A nanobody against a cupin domain from Nitrospirota

An arginine stood on a strand of the target, offering a binder both a charged tip and a long hydrocarbon stem. The target was a cupin type-2 domain-containing protein from unclassified Nitrospirota, and the binder was a 118-residue nanobody. All structures and binding outcomes here were predicted by computer, with no laboratory measurement.

Target sequence: MYRRLFNIKEILEKMPSQANRIVLFADEYTMASLWRLGPGEEIYPHQHPGSDDVWVVLKGEGEYWMEKDTSPCKLSEGMVALAPARHAHGVRNTGKESLVFVSMTAPQPADIEPVDGLANKAPKKK

Starting nanobody: QVQLVQSGGGLVQAGGSLRLSCAASVRINGIIDLGWYRQAPGKQRELVADISGGDIPSYADSGKGRFTISRDNAKNTVYLQMNRLKPEDTAVYYCHAMRYFRNVYKAWGQGTQVTVSS

Numbering ran sequentially along each chain, without an antibody scheme. The arginine was target R21, which formed salt bridges with binder D33 in CDR1 and D50 in CDR2. CDR3 lay against target W35, I43, Y44, H46 and I112, while the framework reached Y2, R3 and A26. Each trial altered the best design so far, called the parent.

Trial 1. Replacement of Y to L at position 100, in CDR3, scored above the parent and was carried forward. The tyrosine had packed against target R21, W35 and I112. Leucine gave up R21, added I43 and H46, and kept the main-chain hydrogen bond with target Y44. Binder V104 also gained a hydrogen bond to target N120. A compact, branched side chain probably fitted this largely nonpolar pocket more closely than a phenol ring.

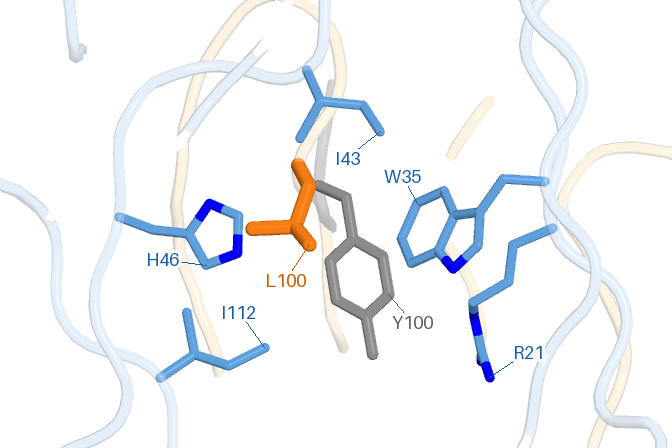
Y to L at position 100, with the old side chain gray, the new one orange, and target R21, W35, I43, H46 and I112 blue. The close-ups each come from a single predicted structure, whose polar contacts are dashed; the discussion ignores those that don't recur across predictions.

Trial 2. Three replacements, R to E at position 27 in CDR1, D to R at position 50 in CDR2 and R to F at position 102 in CDR3, together scored far below the parent. No reliable complex was predicted. Binder R27 had made no lasting contact, D50 had paired with target R21, and R102 had formed a backbone hydrogen bond with target Y44. Repulsion between the new R50 and R21 was a plausible cause, though it was not tested alone.

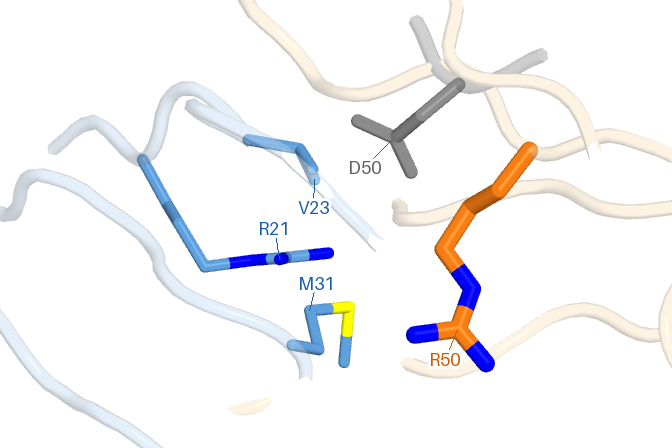
D to R at position 50, with target R21, V23 and M31.

Trial 3. With N to K at position 103, in CDR3, the design scored level with the parent, which was retained. Asparagine had only grazed target Y44 and N120, and lysine grazed just Y44. Binder V104 lost its hydrogen bond to N120 at no evident cost, suggesting that this edge of the interface contributed little.

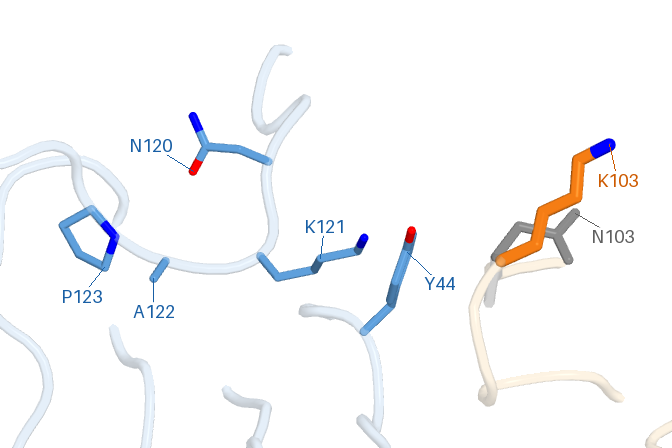
N to K at position 103, with target Y44, N120, K121 and P123.

Trial 4. Replacement of D to Q at position 50 was inferior by the score. Glutamine still packed on target V23 and added a hydrogen bond to its backbone, but could not form the salt bridge with R21. Elsewhere, binder N103 met target P123 and V104 lost its bond to N120. Near the arginine, a short acid apparently served better than a longer, neutral amide.

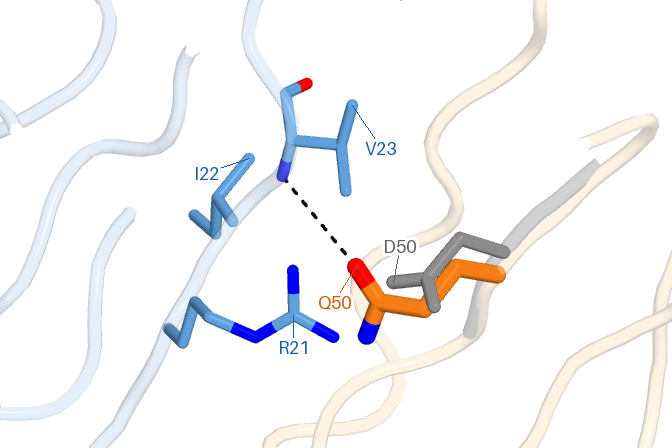
D to Q at position 50, with target R21, I22 and V23.

Trial 5. The combination of D to E at position 33, L to I at position 100 and N to W at position 103 scored below the parent. Glutamate preserved the salt bridge with target R21, isoleucine lost the contact with target I43, and tryptophan found no stable partner. Other CDR3 contacts with target Y44 and H46 disappeared, and binder K106 exchanged packing on target I112 for a hydrogen bond. The loop seemed to sit less snugly, but no single replacement could be blamed.

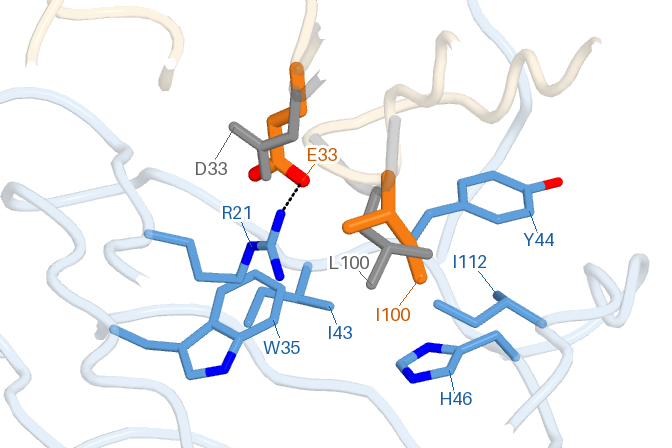
L to I at position 100 and D to E at position 33, with target R21, W35, I43, H46 and I112.

Trial 6. Replacement of F to R at position 101, in CDR3, was far inferior by the score and left the binder without a dependable predicted placement. In this parent, the phenylalanine lay against target A19, N20, W35, L37 and I43. Arginine presumably could not substitute while the ring occupied that mostly nonpolar patch, where a charge would be costly to bury.

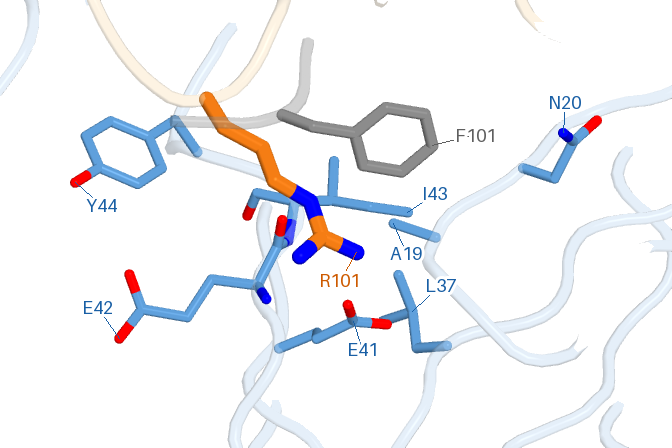
F to R at position 101, laid onto the earlier design's pose, with target A19, N20, L37 and I43.

Trial 7. Replacement of V to I at position 104, in CDR3, left the score essentially unchanged and was not kept. Both residues packed on target Y44, H46 and P114, although isoleucine lost touch with N120. Binder L100 also lost target I43, and R102 its bond to Y44. The site evidently accommodated an extra carbon without rewarding it.

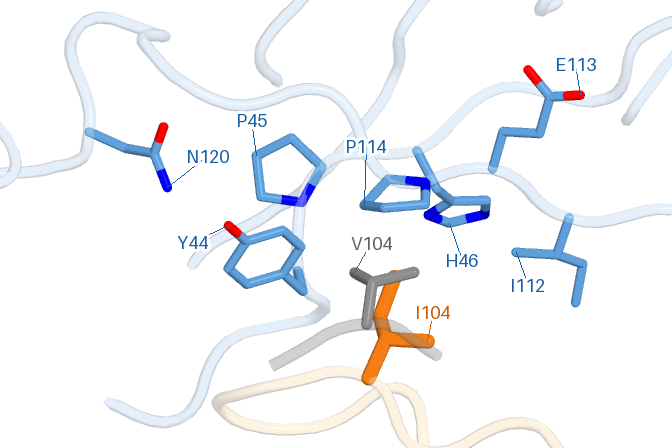
V to I at position 104, with target Y44, H46, P114 and N120.

Trial 8. A design with M to A at position 98, V to Y at position 104 and Y to V at position 105, all in CDR3, scored below the parent. Methionine had packed on target R21 and I112, which alanine no longer reached. The new tyrosine lost target H46 and N120 but packed on I112 and bonded to its backbone. Position 105 made no lasting contact either way. Losing the methionine's packing may have outweighed the new bonds, although the effects were not separated.

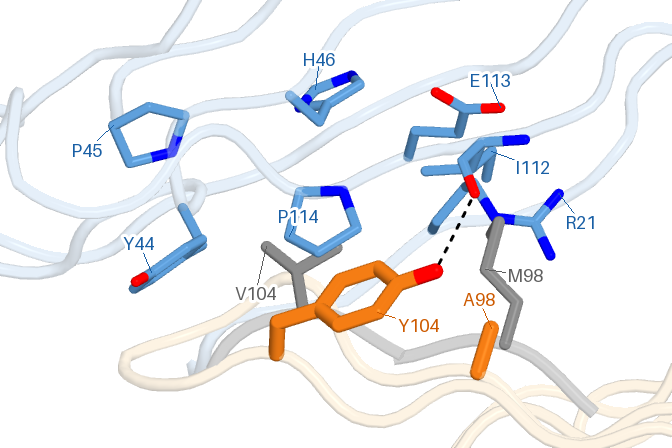
V to Y at position 104 and M to A at position 98, with target R21, Y44, H46, I112 and P114.

Trial 9. Replacement of G to S at position 30, in CDR1, was superior by the score and gave the next parent. Neither residue held a contact with the target, and CDR3 actually lost contacts with target I43, Y44 and H46. The contacts therefore did not explain the gain. Serine permits fewer backbone conformations than glycine and may have steadied the loop.

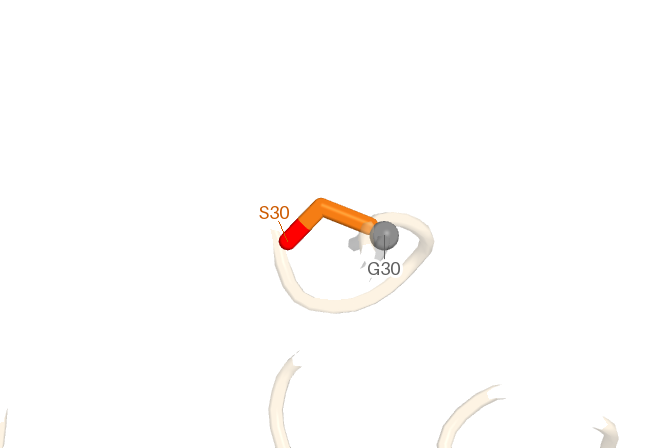
G to S at position 30, with no target residue close enough to be drawn.

Trial 10. The design with L to M at position 34, in CDR1, scored about the same as the parent and was set aside. Neither side chain engaged the target, so exchanging these similarly sized hydrophobic residues probably left the binding surface undisturbed.

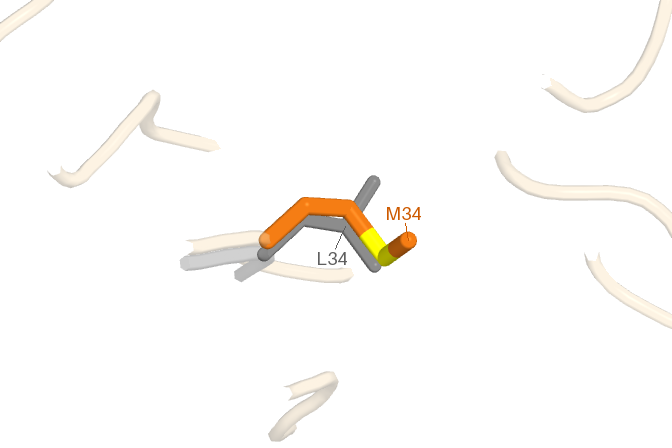
L to M at position 34, with no target residue near enough to be shown.

Trial 11. Together, G to D at position 53 in CDR2, L to I at position 100 and R to A at position 102 were inferior by the score. Position 53 still only brushed target N20, and position 102 target E42 and Y44. Isoleucine kept the leucine's contacts and added target I43, while the framework gained target P109 and M31. These additions did not account for the decline. Isoleucine at position 100 had now appeared in two inferior designs, but always with other replacements.

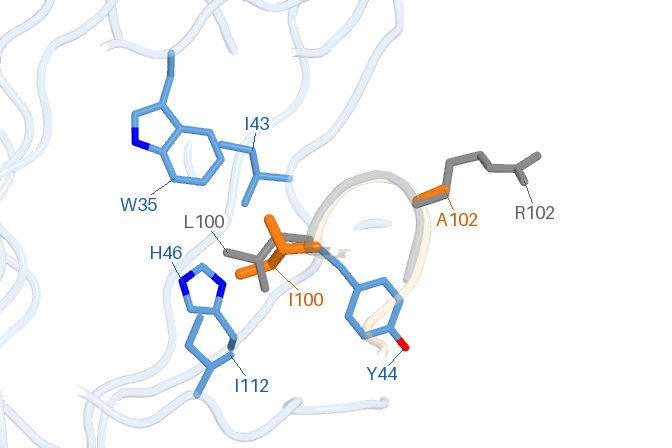
L to I at position 100 and R to A at position 102, with target W35, I43, Y44, H46 and I112.

Trial 12. Replacements of D to V at position 33, D to E at position 50 and S to K at position 58 in CDR2 scored far below the parent, and no trustworthy binding arrangement emerged. Both aspartates had paired with target R21, and the serine had bonded to the backbone of target V23. Removing a polar partner and crowding longer side chains against this strand could each have contributed.

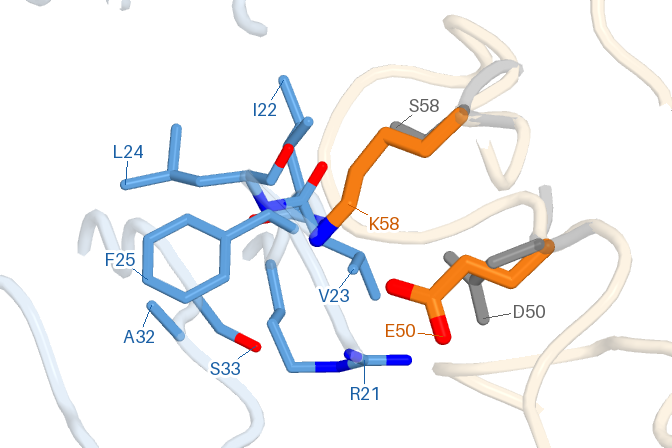
S to K at position 58 and D to E at position 50, laid onto the earlier design's pose, with target R21, I22, V23 and L24.

Trial 13. With L to W at position 100, the design scored below the parent. Tryptophan kept the contacts with target W35, H46 and I112 and the backbone bond with Y44. It also reached target R21, as the original tyrosine had, while binder D33 lost its packing on that residue. A large ring probably crowded the arginine, which would fit the advantage of leucine over both aromatics.

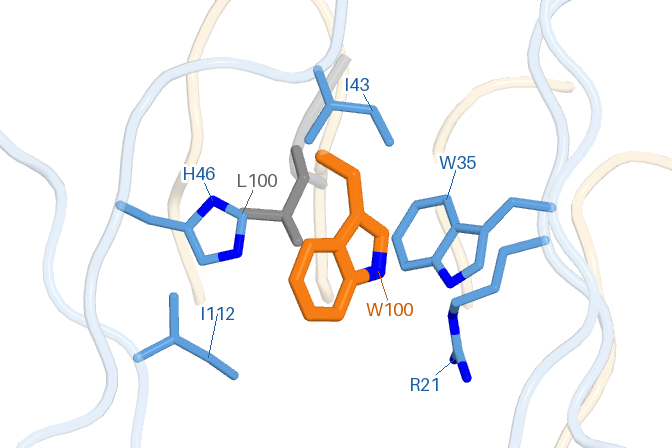
L to W at position 100, with target R21, W35, I43, H46 and I112.

Trial 14. Replacement of N to K at position 103, now in the parent carrying S30, again scored on a par with the parent and was not adopted. Each side chain only skimmed target Y44, consistent with an exposed position that tolerated a charge.

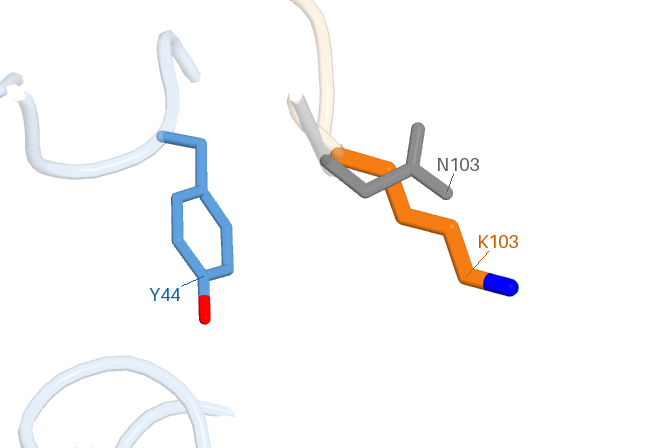
N to K at position 103, with target Y44.

Trial 15. Replacement of L to R at position 100 proved far inferior by the score, with no credible docking predicted. Leucine had nestled among target W35, H46 and I112. Arginine would have brought a positive charge into that pocket and close to target R21, probably incurring both desolvation and repulsion.

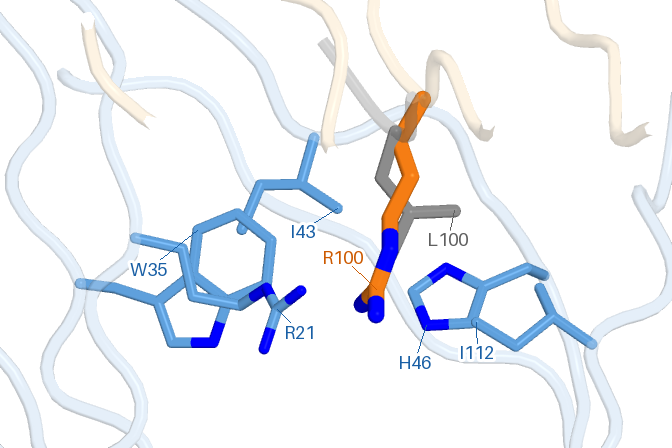
L to R at position 100, with target R21, W35, I43, H46 and I112.

Trial 16. The combination of D to N at position 33, N to K at position 103 and K to D at position 106 in CDR3 scored above the parent and replaced it. N33 still packed on target R21 but exchanged the salt bridge for a hydrogen bond to its backbone. D106 gave up the lysine's salt bridge with target D111, instead packing on I112 and bonding to its backbone. K103 remained peripheral, and binder L100 regained target I43. Since K103 alone had been neutral, the gain probably involved position 33, position 106 or both, perhaps because short polar groups fitted well against the target's main chain.

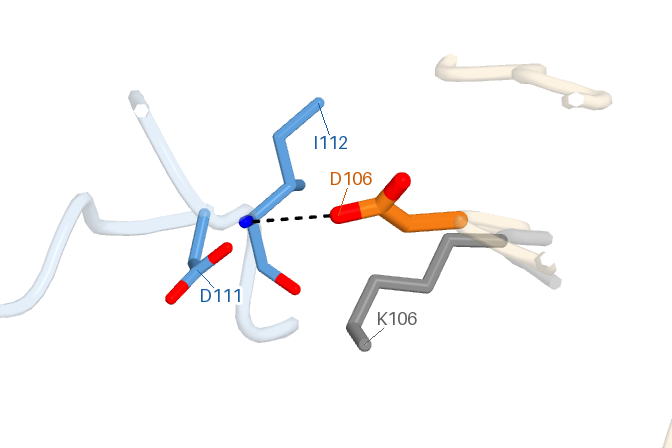
K to D at position 106, with target D111 and I112.

Trial 17. Replacement of F to R at position 101 scored level with this parent, which was retained. Here the phenylalanine only grazed target E42, and arginine formed a salt bridge with target E41. The binder gained contacts with target W35 and Q108 but lost its packing on P114 and its bond to I112. The contrast with trial 6 suggested that position 101 could accept a charge once it had left the nonpolar patch.

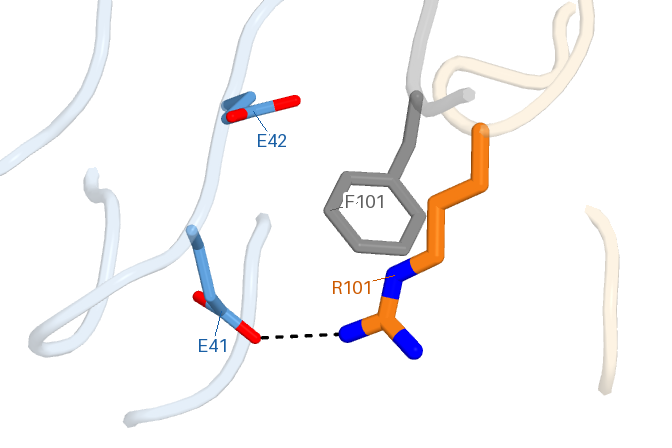
F to R at position 101, with target E41 and E42.

The best design was that of trial 16, which scored far above the starting nanobody and had a confidently predicted interface. It carried G to S at position 30, D to N at position 33, Y to L at position 100, N to K at position 103 and K to D at position 106.

Final nanobody: QVQLVQSGGGLVQAGGSLRLSCAASVRINSIINLGWYRQAPGKQRELVADISGGDIPSYADSGKGRFTISRDNAKNTVYLQMNRLKPEDTAVYYCHAMRLFRKVYDAWGQGTQVTVSS

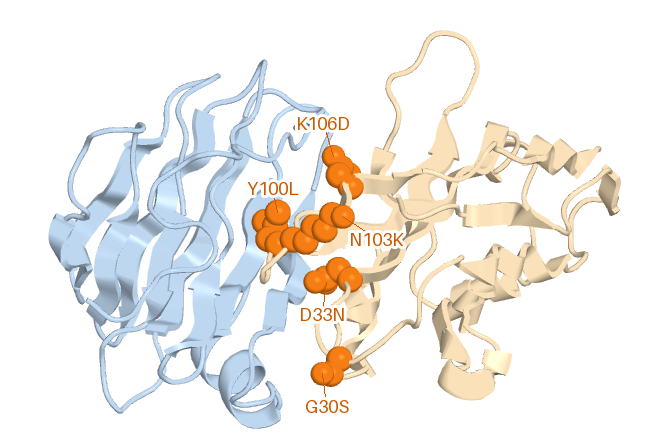
The final complex, with the target pale blue, the binder pale orange and the side chains that differ from the start as orange spheres.

The predictions favored a medium-sized aliphatic residue, leucine, at binder position 100, packed among target W35, I43, H46 and I112 with its backbone bonded to Y44. Aromatic residues there were inferior, and arginine much more so. Nonpolar neighbors extended this surface, with binder M98 on target R21, W35 and I112, and valine or isoleucine at position 104 on target Y44 and P114.

Around that core, the favored design used short polar residues: binder N33, S58 and D106 bonded to the backbones of target R21, V23 and I112, and S52 to target N20. Aspartate was preferred to glutamine at position 50, although in the final model it only packed on V23, so salt bridges did not appear essential. Serine was preferred to glycine at position 30, and position 103 accepted asparagine or lysine. The predictions argued against long side chains crowded along the target strand from R21 to V23, positive charge beside R21, and arginine at position 101 whenever that residue lay in the nonpolar patch.